# A nanobody against immunity protein Imm1

A glutamine sat on one of the target's strands, with a nanobody's CDR3 loop hydrogen-bonded to it and resting against it. Around it lay hydrophobic side chains, histidines and acidic loops. The target was immunity protein Imm1 from Rugosimonospora, or possibly one domain of it. Every structure and binding effect we will look at was computed by a model, not measured.

Here is the target: MTTYTMAWGWDDDDPSGQHTIRVQTVEDVDTALNRLASDGAVRVIDVYEGVWAEGQPTPPYGFQLVWGHPERAALTWLGDDPAIAADPSLPEWTEPIPNDQDETPPHHTRITPAQVREALHQYIHTRRQPTNVRWEQH

And here is the starting nanobody: QVQLQESGGGLVQAGGSLRLSCAASGSKISGAIMTWYRQAPGKQREWVATMLPGGLTQYASSVEGRFTLSRDNAKNTVYLQMNSLKPEDTAVYYCNLLRRIVLYWGQGTQVTVSS

Here is the predicted structure of the unmutated complex.
Amino acid sequence: MTTYTMAWGWDDDDPSGQHTIRVQTVEDVDTALNRLASDGAVRVIDVYEGVWAEGQPTPPYGFQLVWGHPERAALTWLGDDPAIAADPSLPEWTEPIPNDQDETPPHHTRITPAQVREALHQYIHTRRQPTNVRWEQH
Amino acid sequence: QVQLQESGGGLVQAGGSLRLSCAASGSKISGAIMTWYRQAPGKQREWVATMLPGGLTQYASSVEGRFTLSRDNAKNTVYLQMNSLKPEDTAVYYCNLLRRIVLYWGQGTQVTVSS
């Protein structure tokens, strides 16, 4: 069974602000996502396969996402062909969404929390880029 | 405005070495995920190597042991040392910076390895 890491609270100058949680199942992911949304904070969260250890040859594929806003989220895929997730039916949020690292640009806010949750469920099950959203490349 | 400038590409014989540089402006590399990709003509883009904000590195299996990432935070520059080059390493090499969900790309630098 594959283990994934969810990490947040990055600080270049203070690594004690970092948090990690290990997840293996969609239930673990849902518990973590629900907890992280419960205090009203909006966070940038890294999600990647494995526990990073020396000697692991596989790339650290996964996501960087914005989580905690009730209406919108953001999701960036870090695999071989990195891309930004979008729902083409959604307009940009009216202004940048503040998060724990800076601001979420409106262009990145064209996705919902439900879509991000489903994307993570697909990722945990398949170890591949989710297909429930459109991927826009630079 | 974040900009990335790759340099150091060129023509080299098989078995040779090159050192690629990616100089960033407008964002600190120390807080970013820095990645090298490459793309040969007619092929899909391929992940080469990644450096996490804490300095931990990972490499594609095709380059592990031959390529080494490093960085100089004071110059805001990452380096890819490429040794024991093979013709299949021929590609345009792109630097990518990910910070706070936003992706930034350089224009690429050509590496050509002749047999």

Numbering runs straight along each chain, with no antibody scheme, so our glutamine is target Q64. Each mutant was made from the running best, and edits always refer to the binder.

## CDR3 and the target's strands

We began with Y59R+L98K. Binder Y59, in CDR2, had no steady contact, while L98, in CDR3, rested on target Q64, T76 and L78. Against the running best, this variant lost heavily on predicted affinity. The model could not place it reliably. A charged lysine may have suited the surface beside target L78 poorly, although the arginine could also have mattered.

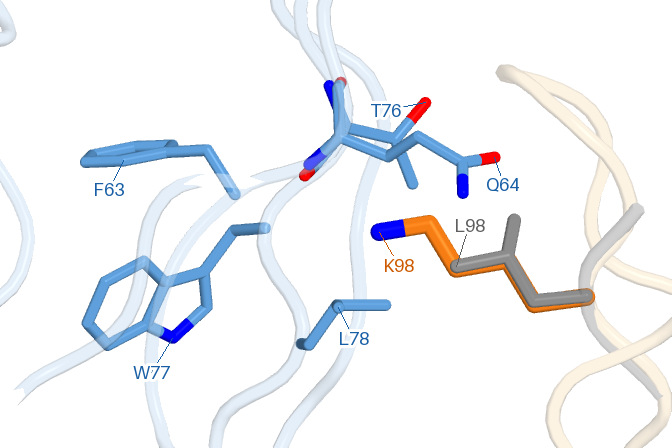
L98K laid onto the earlier pose near target Q64, T76 and L78, with the old side chain gray, the new one orange and target residues blue. Only one of the repeated predictions is pictured each time, with dashes for its possible hydrogen bonds; the text follows the consensus of the predictions, so the two can differ.

Next came I101L+L103I, both in CDR3. Binder I101 lay against target Q64, L65, V66 and H108, and its backbone hydrogen-bonded to Q64, T76 and H108. Binder L103 touched target T76, P82 and A83. The computed verdict on this pair: probable impairment, and a large one. No dependable pose emerged. These edits only moved a branch point within each side chain, which suggests that shape mattered in at least one of the two places.

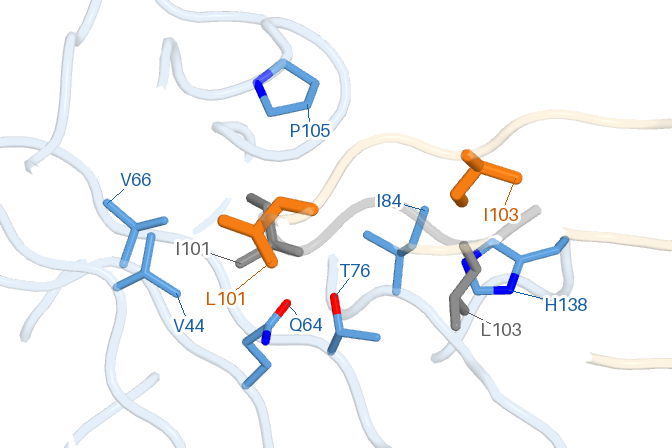
I101L+L103I, with target Q64, V66, T76 and P105.

T57L+I101R changed a CDR2 threonine with no lasting contact, along with that same isoleucine beside target L65 and V66. The variant was predicted to bind the target far worse. Its position on the target was uncertain too. Arginine is long and charged, and I would suspect it fitted this partly hydrophobic pocket badly, though it was not tested alone.

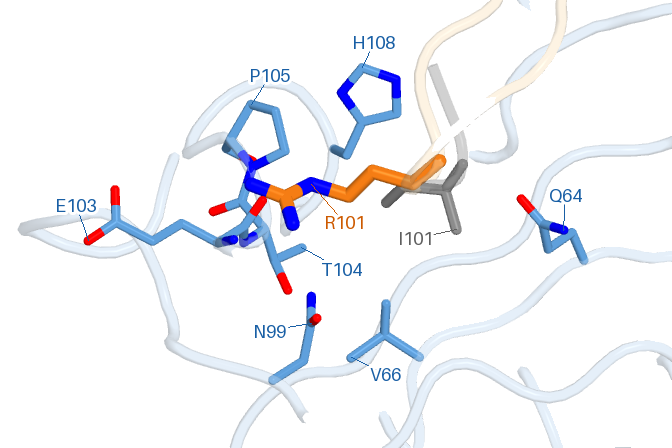
I101R laid onto the earlier pose, near target Q64, V66, T104 and H108.

I101V took a single carbon off the isoleucine that sat among target Q64, L65, V66 and H108. Against the running best, it won on predicted affinity and was carried forward. Valine kept the backbone bonds to target Q64 and T76 and the packing against Q64, L65 and V66. It gave up H108 and reached A74 and T104. Elsewhere, binder K28 formed a salt bridge with target D13, and binder S30 bonded to the backbone of target D12. Perhaps a shorter side chain with the same branching let the loop settle more comfortably.

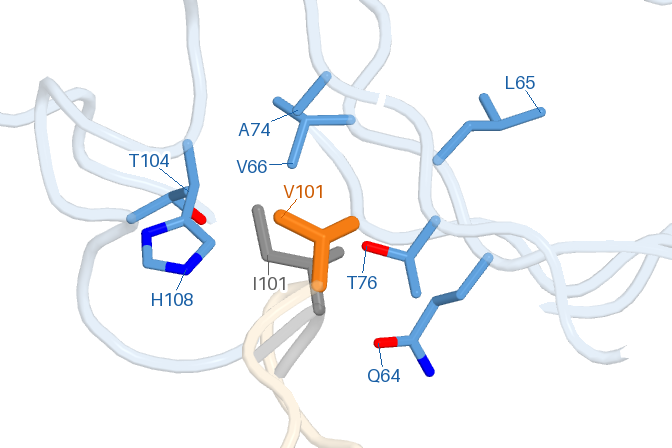
I101V among target Q64, L65, V66, A74, T76 and T104.

Now consider R100Y+L103H. In the running best, binder R100 bonded through its backbone to target Q64, Q101 and T104, and also to the backbone of target E103. Binder L103 leaned on target T76, P82 and H138. The modelled effect on binding: probable severe impairment. The nanobody adopted a different pose, with the tyrosine bonded to target N99 and D102 and lying against P105 and H108. The histidine held no steady contact. Either ring might have disturbed the seating of CDR3.

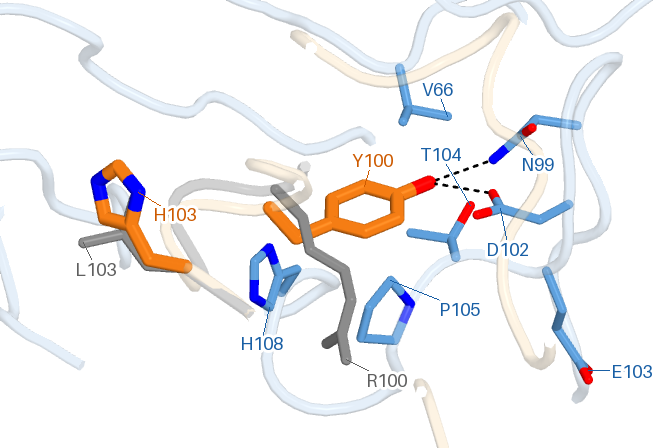
R100Y+L103H, with the old binder laid onto the new pose near target N99, D102, P105 and H108.

## The CDR1 and CDR2 rim

G54A added a methyl group to a CDR2 glycine that only grazed target P15 and Q18. The variant was expected to bind the target worse. Alanine still brushed P15, but the backbone bond from binder W47 to target D80 disappeared, as did the packing of binder K28 on target D12. Binder R100 gained a salt bridge to target D102. The local contacts explain little here; possibly the loop needed glycine's backbone freedom.

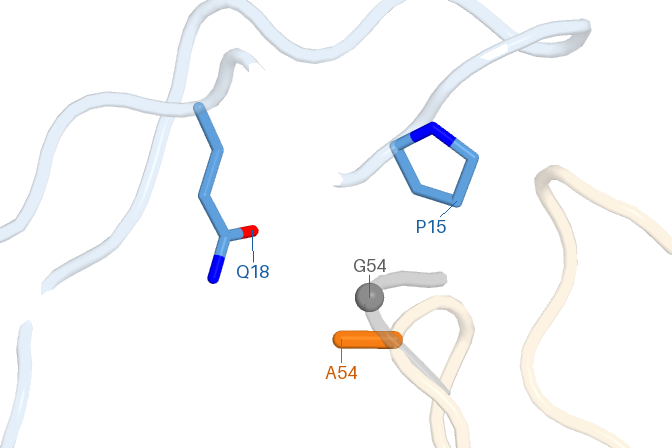
G54A beside target P15 and Q18.

In S30D+L56Y, the CDR1 serine had bonded to the backbone of target D12, and the CDR2 leucine had just skimmed target Y48. Against the running best, the variant lost by a wide margin on computed affinity. The model gave it no trustworthy placement. An aspartate beside target D12 and D13 could have been repelled, but the bulkier tyrosine remained a suspect too.

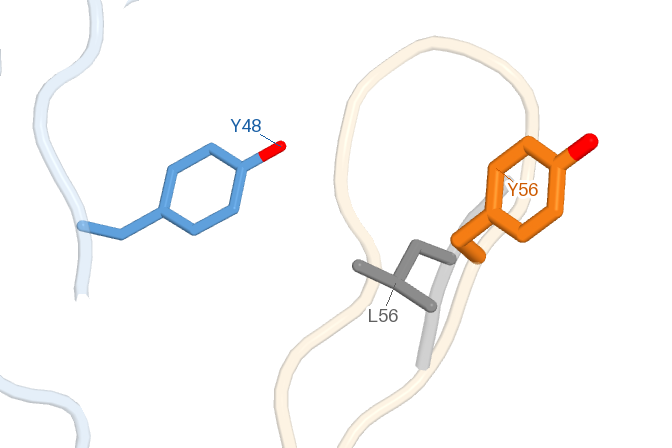
L56Y laid onto the earlier pose beside target Y48.

## Around the tip of CDR3

S30A+V101D removed the serine hydroxyl near target D12 and replaced the valine nestled among target Q64, L65, V66, A74 and T104. The predicted result on the target: probable impairment, again large. There was no reliable complex to inspect. Burying a carboxylate among hydrophobic side chains means stripping away its water with little in return, so aspartate seemed the likelier cause.

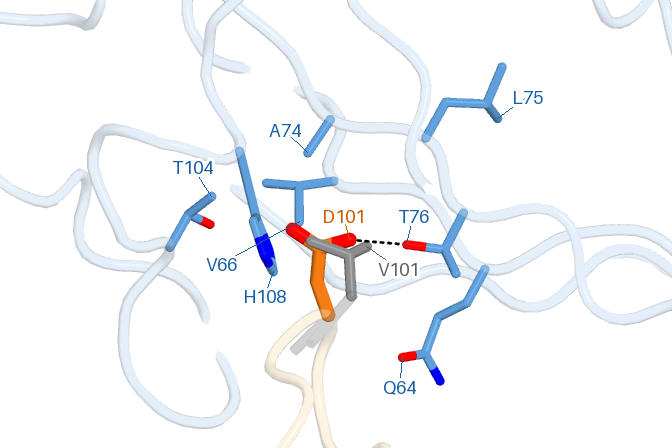
V101D, with target Q64, V66, A74, T76 and T104.

V101Y+L103M changed the same valine, together with the leucine lying on target T76, P82 and H138. This variant probably bound the target far worse, according to the model. It, too, lacked a convincing pose. Tyrosine may simply have been too large for the pocket, although we cannot separate its effect from that of the flexible methionine.

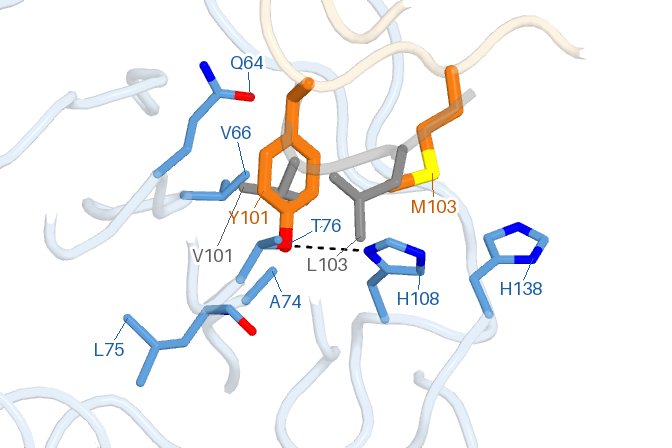
V101Y+L103M, with target Q64, V66, A74, T76, H108 and H138.

R100S+V102E edited the valine's two neighbors. Binder R100 had been bonded to target Q64, Q101, E103 and T104, largely through its own backbone, and binder V102 had rested on target P105 and H108. Against the running best, the pair won on predicted affinity, and both edits were kept. Serine preserved the bonds to target Q64, Q101 and E103, dropped T104 and added N99. Glutamate stayed against target P105 while hydrogen-bonding to H107, H108 and H138.

Histidines can donate hydrogen bonds to a carboxylate, so an acid plausibly suited this corner of an otherwise rather acidic site. The backbone bonds at binder position 100, meanwhile, evidently did not require arginine. The credit belongs to the pair.

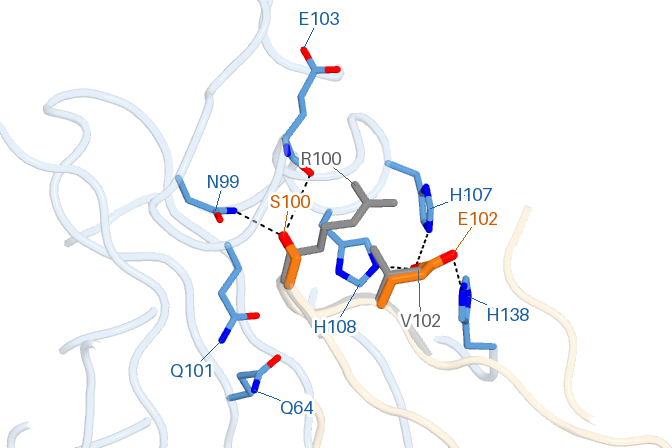
R100S+V102E, with target Q64, N99, Q101, E103, H107, H108 and H138.

## Beside target W10 and W52

S30A was then tried alone. By now binder S30 bonded to target D12 and, through its backbone, to target W10. The computed effect on binding: probably a wash, so serine stayed. Alanine made only glancing contact with D12. Those bonds at the rim were apparently worth little, which strengthens the suspicion against V101D in the earlier pair.

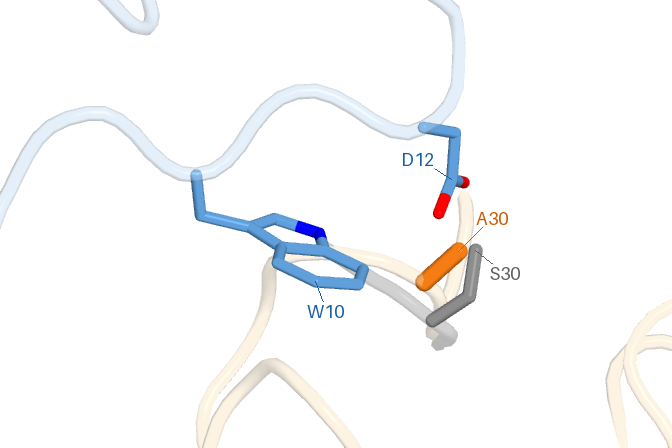
S30A beside target W10 and D12.

G31S+L52N changed a CDR1 glycine that lightly touched target W10, D12 and Q101, and a CDR2 leucine set against target Y48 and W52. The variant was predicted to bind the target better, and it became the running best. Serine now packed against target W10, while asparagine kept W52 and let go of Y48. In the framework, binder Q44 and the backbone of R45 gained hydrogen bonds to target D81, while binder Y37 lost its contacts with target G79 and D80. Closer contact with W10 or a slight reseating of the whole nanobody might explain the gain, but neither edit was isolated.

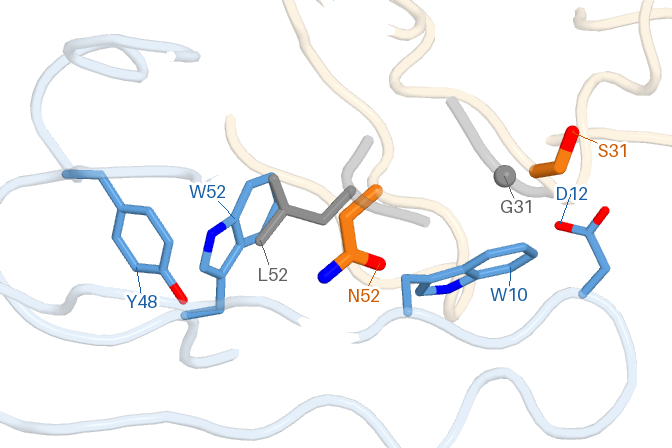
G31S+L52N, with target W10, D12, Y48 and W52.

N52F+V101A enlarged the asparagine on target W52 and shrank the valine, which now touched target Q64, L65, V66, A74 and H108. Against the running best, it lost on modelled affinity. Phenylalanine reached both target Y48 and W52. Alanine kept the backbone bonds to target Q64 and T76 but lost the valine's packing, and binder Q44 left target D81. An underfilled pocket may have cost more than the new aromatic contact could repay.

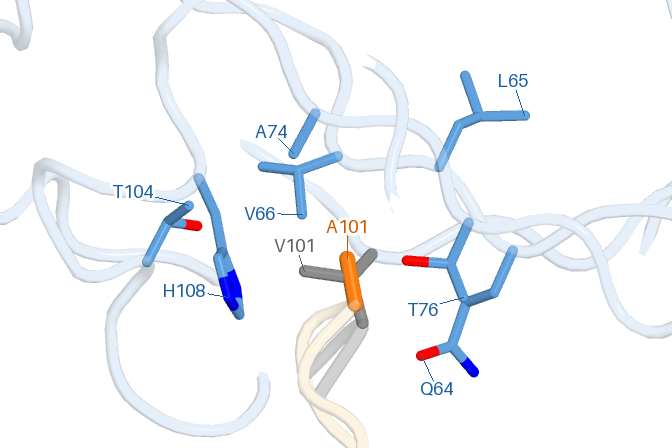
V101A among target Q64, L65, V66, A74 and H108.

## The CDR3 pocket and its flanks

P53T+V101T replaced a CDR2 proline resting on target W10, and the pocket valine beside target L65 and V66. The prediction for binding: probable impairment. Binder T53 still touched W10. Binder T101 hydrogen-bonded to target H108 and packed against L65 and A74, but no longer against Q64 or V66. Threonine has nearly valine's shape, so its polarity may have been the problem, as may the loss of proline's rigidity.

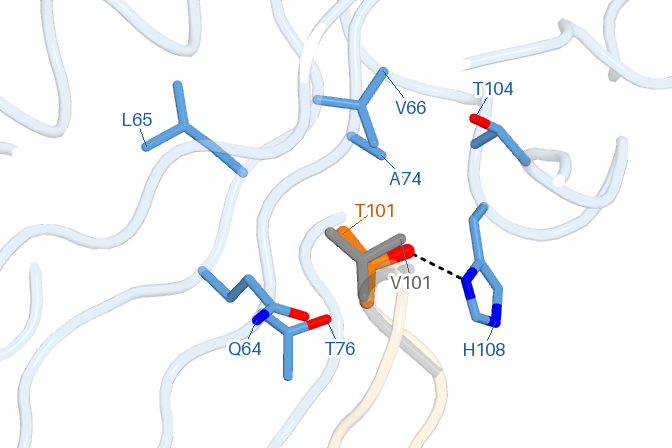
V101T among target Q64, L65, V66, A74 and H108.

P53G+V101I removed that proline ring from target W10 and returned isoleucine to the valine's pocket. The variant was computed to bind the target worse. Glycine only brushed target W10 and P15. Isoleucine packed against the same residues as valine, though without the backbone bond to target H108. This agreed with the earlier preference for valine, but a looser CDR2 could also have contributed.

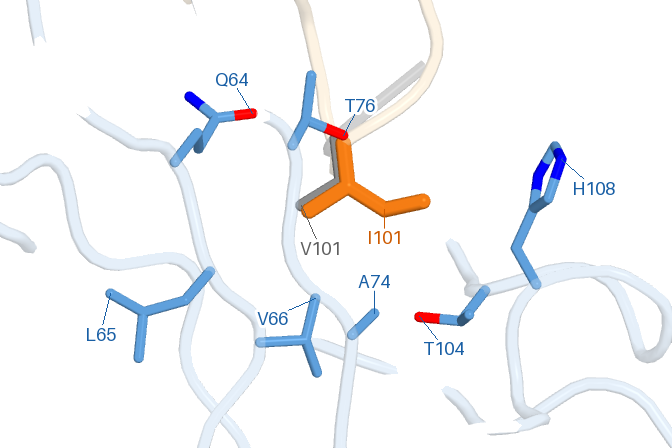
V101I among target Q64, L65, V66, A74 and H108.

In S100N+E102G, the serine had been bonded to target Q64, N99, Q101 and E103, and the glutamate had held target P105, H107 and H108. Against the running best, this variant lost heavily on predicted affinity. Asparagine reproduced the serine's bonds, whereas glycine was left with a faint touch on H108. That points toward the missing histidine contacts, or the extra flexibility of glycine, though the edits came together.

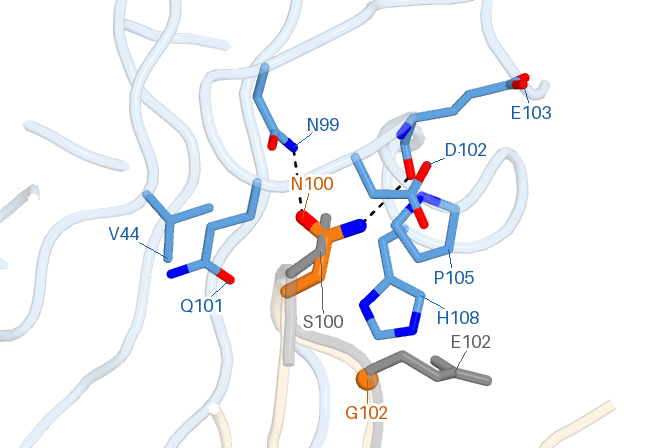
S100N+E102G, with target N99, Q101, E103, P105 and H108.

L103A shortened the leucine lying against target T76 and P82. Its modelled effect on binding: probable impairment. Alanine touched target H138 instead and reached neither former partner. Because this edit came alone, it gives us fair grounds to infer that the leucine's hydrophobic reach was useful.

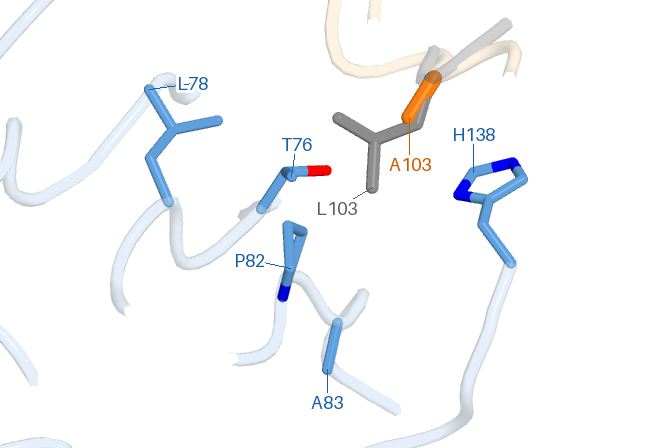
L103A near target T76, P82 and H138.

T50L+L98Q changed a CDR2 threonine against target W52 and the CDR3 leucine against target Q64 and L78. The variant was expected to bind the target worse. Binder L50 touched target Y61 instead of W52, and binder Q98 lay against target Q64, T76 and L78. A polar amide may have suited L78 less well, echoing the earlier lysine, but the change at position 50 could equally be responsible. Binder Q44 also lost target D81, as it had in every mutant made from this running best, so that loss says little about these particular edits.

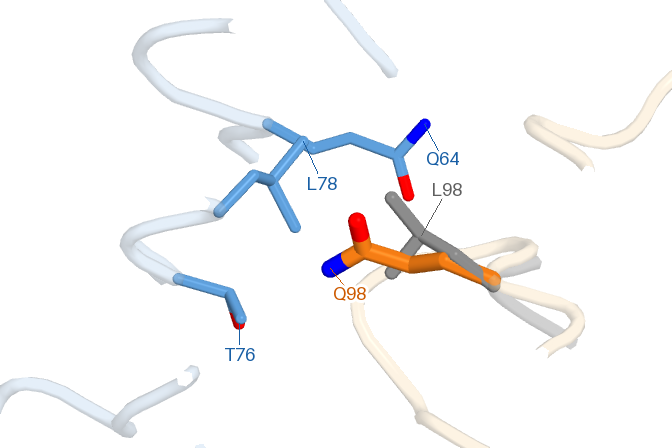
L98Q beside target Q64, T76 and L78.

## What this target wants

The best design overall carried G31S+L52N+R100S+I101V+V102E. It was predicted to bind far better than the start, and the model was confident in its interface.

Its sequence was: QVQLQESGGGLVQAGGSLRLSCAASGSKISSAIMTWYRQAPGKQREWVATMNPGGLTQYASSVEGRFTLSRDNAKNTVYLQMNSLKPEDTAVYYCNLLRSVELYWGQGTQVTVSS

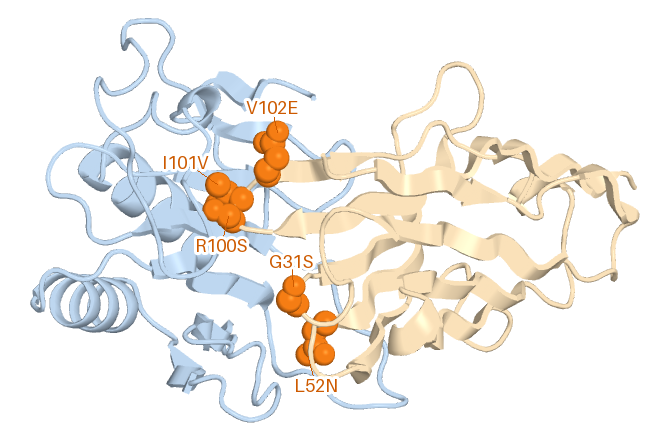
The final complex, with the target pale blue, the binder pale orange and the side chains that differ from the start as orange spheres.

The predictions favored a CDR3 whose backbone, at binder positions 100 and 101, bonded to target Q64 and its surroundings. Position 101 did best with a small, branched, hydrophobic side chain, valine, against target L65, V66 and A74. On either side, the favored pairing was serine at 100 and glutamate at 102, the latter facing target H107 and H108. Leucines at binder 98 and 103 covered target L78, T76 and P82.

Around that core, the predictions favored binder S31 and P53 against target W10, N52 against target W52, and glycine at 54. The framework added contacts along the target loop from L78 to P82, while the hydroxyl at binder position 30 looked dispensable.

What the predictions argued against was charge, bulk, polarity or too little volume at binder position 101, replacing either CDR3 leucine, and stripping the side chain from position 102. Most of those warnings came from paired edits, so they are less certain than the single-edit preferences for V101, L103 and G54.